# A nanobody on the strands of THEM4

A phenylalanine, one of the few large hydrophobic side chains among glutamates, arginines and amides, marks this site on the acyl-coenzyme A thioesterase THEM4 from Actinomycetes.

Target: MQARRSGEGVDAQHVFDKRHVGAPGIAHGGAVATVVDDLFGFLLYVVGELAVTRNLNVEYLAPVRLGVPYQCQAELAQRERRKLFMNARVKDQGGLVVVTARALFLTVDVAHFGDEGAATFDMLRRR

Starting nanobody: QVQLVESGGGSVQAGGSLRLSCAASGNIPYIKYMGWFRQGPGKEREGVASIRLSTGNTYYTDSVKGRFTISQDNAKNTIYLQMNSLKPEDTAMYFCAGDAFSSDDVLSPWSYDYWGRGTQVTVSS

Co-folded model of the target and the binder:
């Protein structure tokens, strides 16, 4: 999945392949959740924050079909001190929202992960 | 879940005023826009007014400019629609709506994910 900055967030087009089948022709819910989580990871990078997941909620509104391109979107909804509230959605080619997701992230200092974590985070931020 | 509950609807004579309220509860921090929509008998649902919660920026359909005012009370997670100089053509079911994403068309019902059950406004001549 190749995510790009777009407006107030990040966008990606994604095609679920046969390796992630849950039912015939339909992507497994876990595979959908992984794509959403990856998109939130890109959003954290774009907003320049080191954070840990407090919660992730995914709602499956319609089947996600294998081999079909979907438009995936994520945005930072609100920031309250150390709380980052993030939204994501997956749309089919007709604009129908087939998945919605919400996540709460809590920002942390690099010292939270020790010296090795601080070095890793610093390297990621330089890009 | 976000839940939206409208109140303040009712019947008034033309030229009168009403104030609608919409209280939001649940996952409020995820909402970026809130707005008022209306649907008259035999008509499609149309945007009336919307507000970007973080900035206070407001948007109005042309037919209500100068007569209706949308506002917010962030401490109570509530938005309002002050409706003055009401006309019979303002008669409709009024809906509160919320949107979790930035949208180029903040007065399109297709841009909004969360909806209240509506409150009836009836304006008699």
């Amino acid at each position: 999945m190749q995510a790009r900055r777009s407006g107030e967030g990040v966008d990606a087009q994604h095609v679920f392949d046969k390796r992630h089948v849950g039912a015939p022709g339909i992507a497994h819910g876990g595979a959908v959740a992984t794509v959403v989580d990856d998109l939130f990871g890109f959003l954290l990078y774009v907003v320049g924050e080191l954070a840990v997941t407090r919660n992730l909620n995914v709602e499956y509104l319609a089947p996600v079909r294998l081999g079909v391109p979907y438009q995936c979107q994520a945005e930072l909804a609100q920031r309250e001190r150390r709380k980052l509230f993030m939204n994501a959605r997956v749309k089919d080619q007709g604009g129908l929202v087939v998945v919605t997701a919400r996540a709460l992230f809590l920002t942390v200092d690099v010292a939270h992960f020790g010296d090795e974590g601080a070095a890793t985070f610093d390297m990621l931020r330089r890009r | 879940q976000v839940q939206l509950v409208e109140s303040g609807g009712g019947s008034v004579q033309a030229g009168g005023s009403l104030r609608l309220s919409c209280a939001a509860s649940g996952n409020i921090p995820y909402i970026k826009y809130m707005g008022w929509f209306r649907q008259g008998p035999g008509k499609e649902r149309e945007g009336v007014a919307s507000i970007r919660l973080s900035t206070g920026n407001t948007y109005y359909t042309d037919s209500v400019k100068g007569r209706f005012t949308i506002s917010q009370d962030n401490a109570k997670n509530t938005i309002y629609l002050q409706m003055n100089s009401l006309k019979p053509e303002d008669t409709a079911m009024y809906f509160c709506a919320g949107d979790a994403f930035s949208s180029d068309d903040v007065l399109s019902p297709w841009s909004y994910d969360y909806w209240g059950r509506g409150t009836q406004v009836t304006v008699s001549s």

Numbering runs sequentially along each chain, not by an antibody scheme. All structures, and all verdicts on binding, come from computation rather than experiment. Replacements are in the binder, and each variant is built on and compared with the baseline, the best design so far.

## The aromatic contacts and their neighbours

What do Y30F and F101V do? Predicted affinity decreases sharply. In the baseline, CDR1's Y30 lies against target F85, M86, N87, R102 and A103, while CDR3's F101 spans target Q73–E75 and N87–R89. The variant has no reliable pose, perhaps because valine cannot cover that second patch.

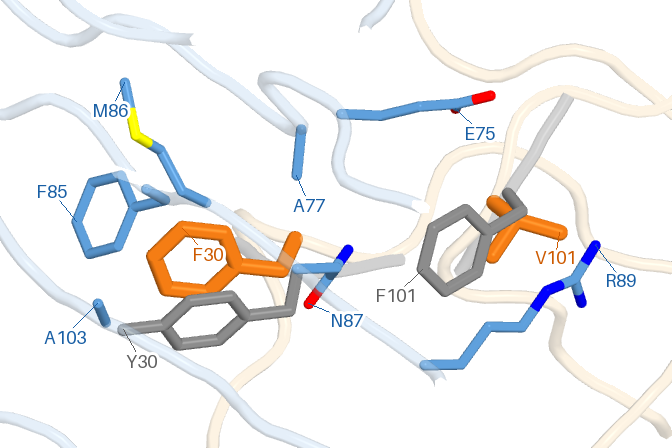
F101V and Y30F, overlaid on the baseline pose near target E75, F85 and N87, with old side chains gray, new ones orange and target residues blue. Throughout, dashed lines are the polar contacts of just the one model drawn; the discussion ignores those that don't recur across predictions.

How do Y30I, S102L and D113P fare? They rank far lower, with no convincing placement. The ring at 30 is gone, and leucine cannot make S102's side-chain hydrogen bonds to target E8 and E75. Either loss could matter, as could a proline constraining CDR3.

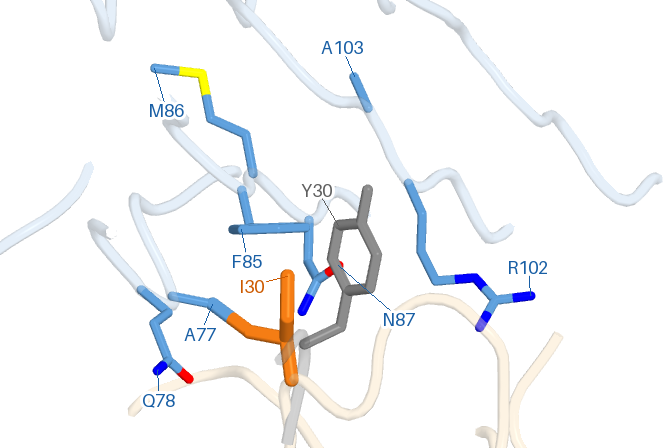
Y30I near target F85, N87 and R102.

What about I28V and I31V? This variant outperforms the baseline in silico and takes its place. Neither CDR1 position touches the target steadily before or after, and binder Y30 stops packing against target N87, so contacts do not explain the gain.

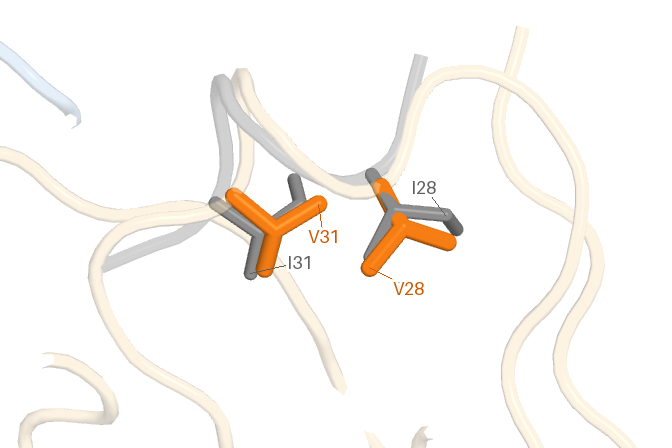
I28V and I31V, with no target residue close enough to draw.

## Around target F85 and R102

What follows from Y30I, D113Q and Y114R? The variant is greatly inferior by the score, and its pose is uncertain. Besides losing the ring at 30, it gives up Y114's hydrogen bond and packing with target R102, which might repel the incoming arginine.

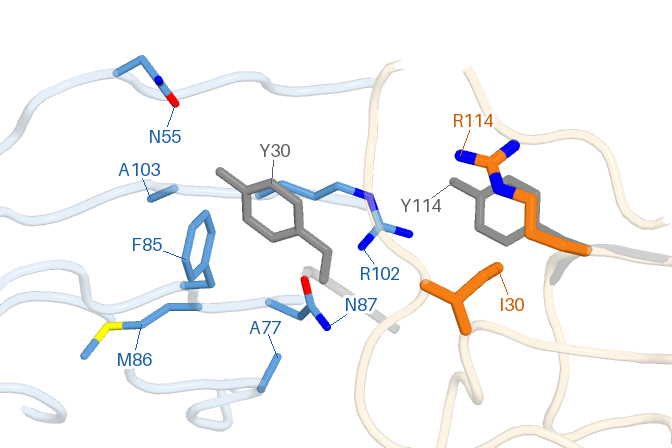
Y30I and Y114R, overlaid on the baseline pose near target F85, N87 and R102.

How do Y30F, S102G and S103T compare? They score far below the baseline and settle into no clear pose. Glycine removes the hydroxyl that bonds to target E8. Threonine adds a branch where S103 bonds to target Q73 and, through its backbone, E75. Their separate effects are unknown.

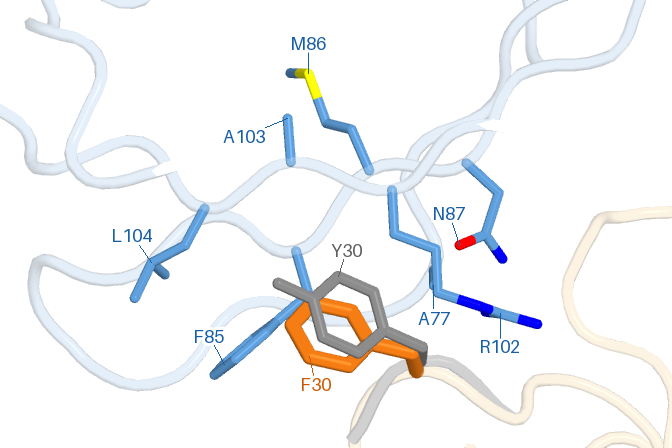
Y30F, overlaid on the baseline pose near target F85, M86 and N87.

What happens with P29W, D99I and F101I? Predicted affinity decreases steeply, and no dependable pose emerges. Tryptophan is far bulkier than the proline resting on target F85. The isoleucines remove D99's salt bridge to target R102 and F101's broad, flat surface.

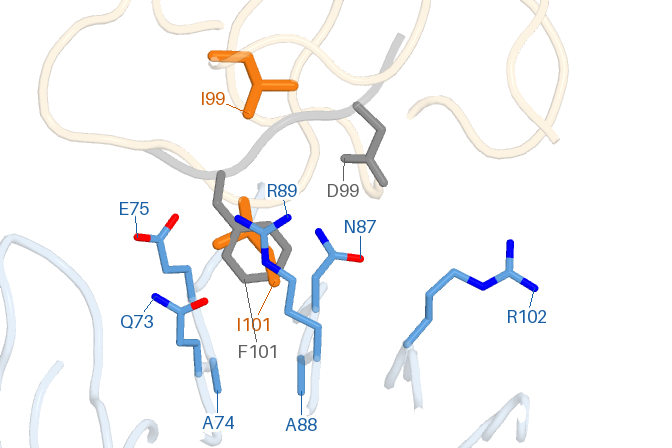
F101I and D99I near target E75, N87, R89 and R102.

Where do P29Y, R52F and F101Q rank? They fall far lower, without a trustworthy pose. CDR2's R52 can no longer pair with target E8, a large ring replaces the proline beside target F85, and a polar amide takes over F101's patch. Any of these could contribute.

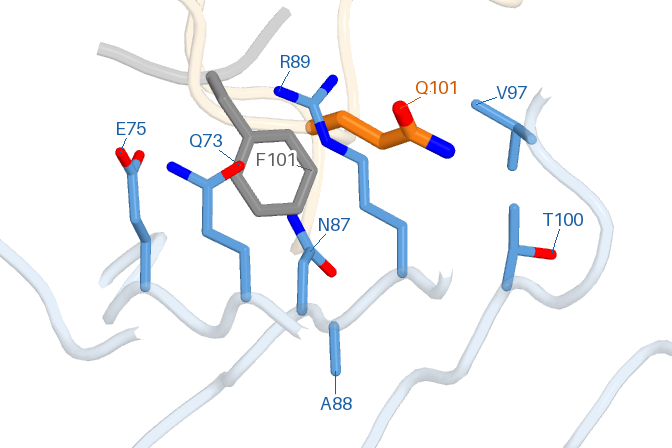
F101Q, overlaid on the baseline pose near target Q73, E75 and R89.

And P29L, Y30F and F101R? The variant underperforms heavily in silico, leaving its placement unresolved. Arginine at 101 might pair with target E75, but it would also lie beside target R89 and lacks the flat ring. Leucine meanwhile alters the contact with target F85.

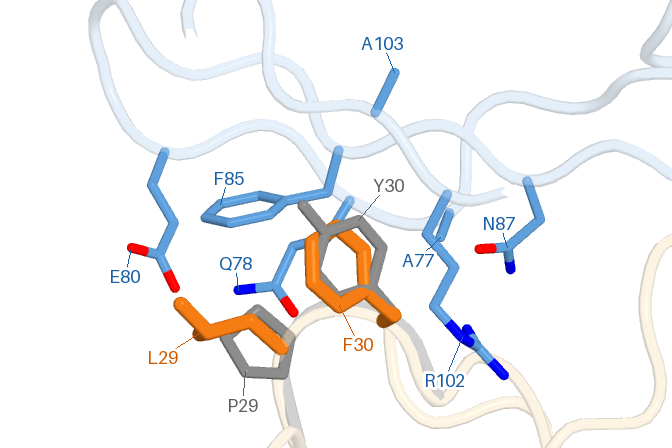
Y30F and P29L, overlaid on the baseline pose near target Q78, F85 and N87.

What comes of Y30F, D105N and S108A? Predicted affinity increases, and this becomes the baseline. F30 keeps the packing on target F85, R102 and A103 and the backbone hydrogen bond to N87, and adds contact with M86. The tyrosine hydroxyl thus appears dispensable, suggesting that earlier Y30F variants suffered from their other replacements. Positions 105 and 108 make no steady contact before or after, but may share the credit.

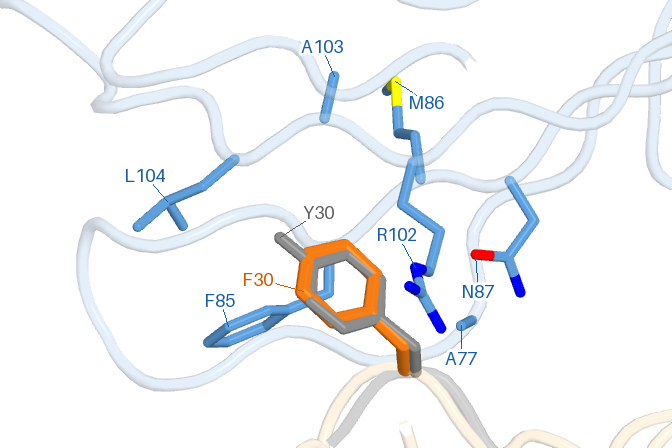
Y30F near target F85, M86, R102 and A103.

## The loops facing target Q73, N87 and R89

How do T55N, A100L and S103T perform? They score far below the baseline, with no reliable pose. Of the original residues, only S103 has steady contacts, to target Q73 and E75. A branched side chain may fit poorly there, though it is not tested alone.

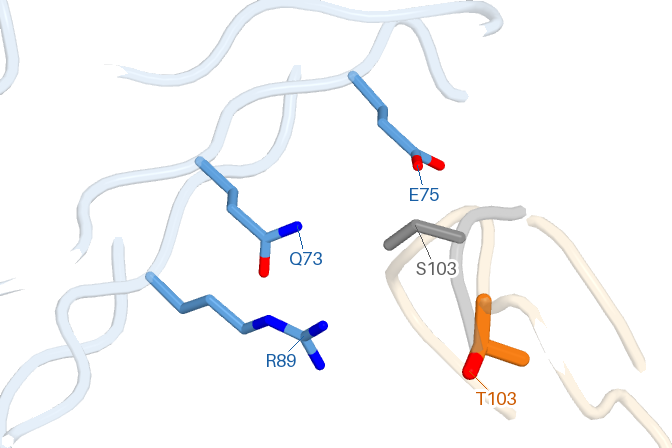
S103T, overlaid on the baseline pose near target Q73, E75 and R89.

What is the effect of A100L and S111D? The variant ranks much lower. L100 gains a backbone hydrogen bond to target N87, while position 111 still makes no steady contact. Binder S103 loses its bonds to target Q73 and E75, and binder D104 its salt bridge to target R89. CDR3 may have shifted, but the cause is unclear.

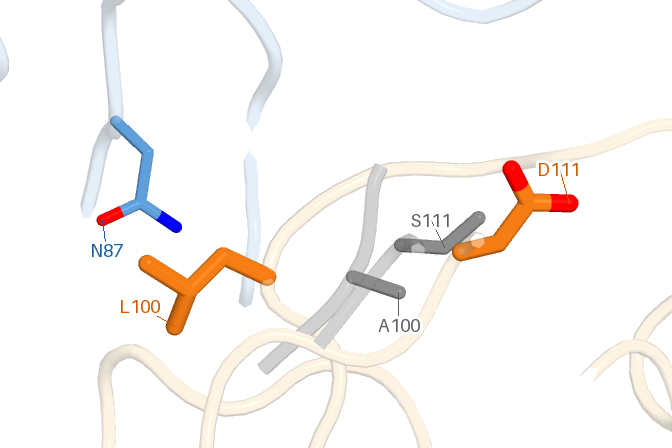
A100L and S111D, with target N87.

What about S54K, F101L and D104N? They are far inferior by the score, and the pose is indeterminate. Lysine lengthens a residue that only grazes target A77, and asparagine cancels the charge paired with target R89. Leucine keeps position 101 hydrophobic but may not reproduce the ring's shape.

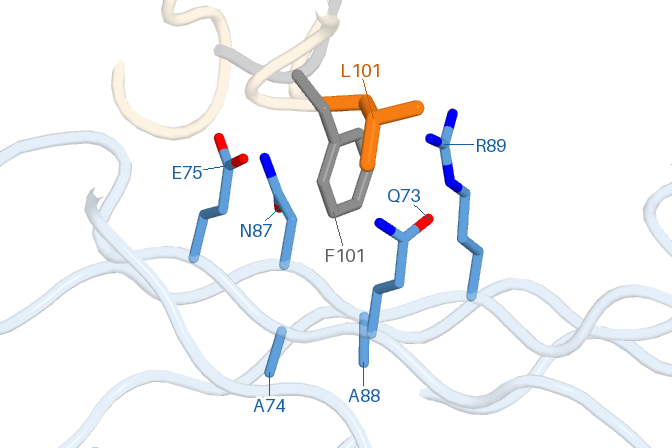
F101L, overlaid on the baseline pose near target E75, N87 and R89.

How do V28P and Y114W fare? This variant underperforms in silico. Proline, like valine, only brushes target Q78, while tryptophan loses Y114's hydrogen bond to target R102. Binder F30 and A100 gain contacts with target N87, but binder S103 and D104 lose their polar links, so the decline has several possible sources.

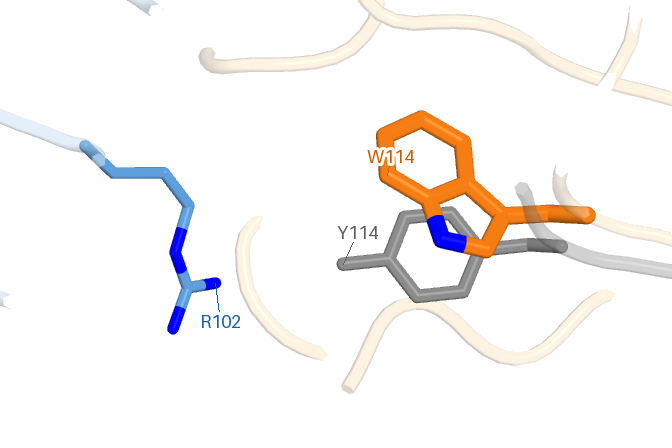
Y114W near target R102.

What do T55N, D99L and A100L bring? The variant ranks higher and becomes the baseline. D99's hydrogen bond to target N87 disappears, and L100's backbone makes one instead. Position 55 remains without steady contact. In CDR1, N27 now packs against target R102, F30 against N87, and V28's backbone bonds to Q78, although K32 leaves A77.

Binder S103 again loses its bonds, so they seem dispensable. Since A100L also appears in two much poorer variants, its effect may depend on its neighbours, with D99L a plausible partner.

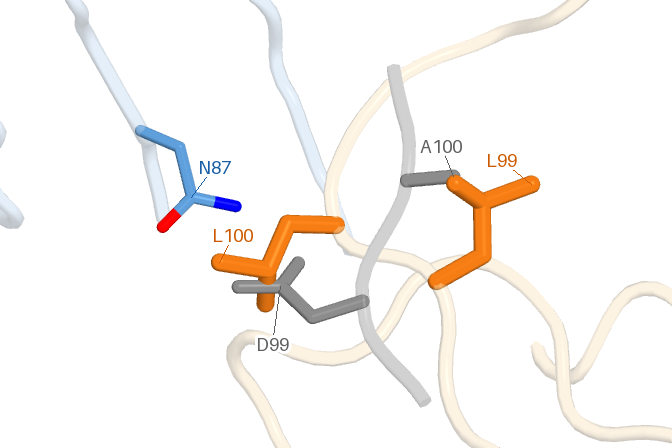
A100L and D99L near target N87.

What results from F30Q, K32H and F101R? Predicted affinity decreases greatly, with no credible pose. Both rings give way to polar side chains. Histidine, shorter and mostly neutral, is unlikely to keep K32's salt bridges to target E8 and E75 or its hydrogen bond to the L76 backbone.

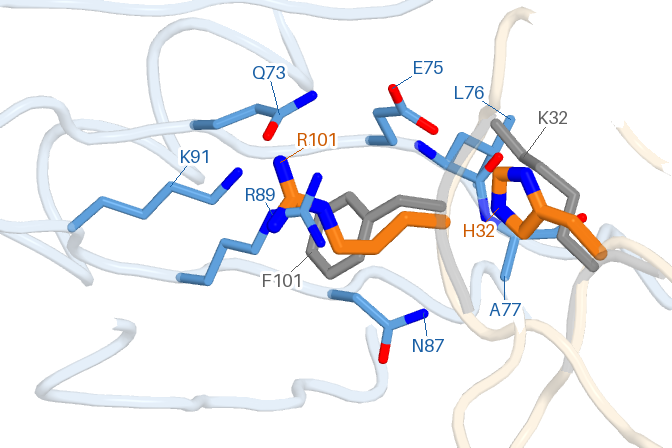
F101R and K32H, overlaid on the baseline pose near target E75, L76 and R89.

## The whole interface

The best design carries I28V, Y30F, I31V, T55N, D99L, A100L, D105N and S108A. It ranks far higher than the start, with a confidently predicted interface.

Final nanobody: QVQLVESGGGSVQAGGSLRLSCAASGNVPFVKYMGWFRQGPGKEREGVASIRLSNGNTYYTDSVKGRFTISQDNAKNTIYLQMNSLKPEDTAMYFCAGLLFSSDNVLAPWSYDYWGRGTQVTVSS

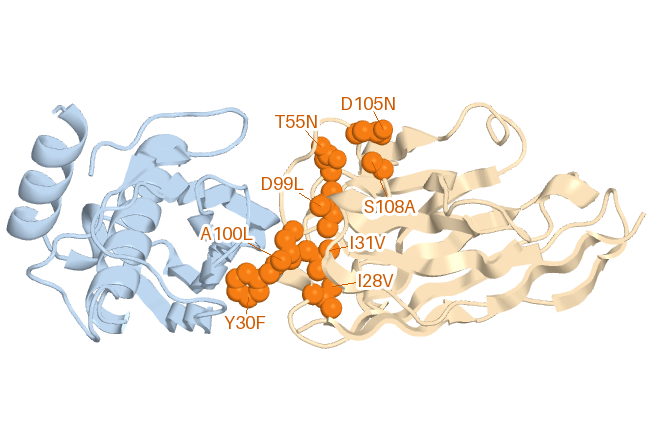
The final complex, with the target pale blue, the binder pale orange and changed side chains as orange spheres.

The predictions favor two aromatic anchors: phenylalanine or tyrosine at binder position 30, over target F85–N87, R102 and A103, and phenylalanine at 101, across target Q73, E75 and N87–R89. They also favor positive charges at binder 32 and 52 facing target E8, with K32 also reaching E75, and a small hydrogen-bonding serine at 102 for both glutamates. Compact P29 rests on target F85, while backbone bonds tie binder 28, 29 and 31 to target Q78, and 30 and 100 to target N87.

The modelling argues against non-aromatic residues at 30 or 101, bulk at 29, threonine at 103, and removing the charges or hydroxyl facing the glutamates. Every variant with such a replacement scores far below its baseline, though always with other replacements present, so no single penalty is established.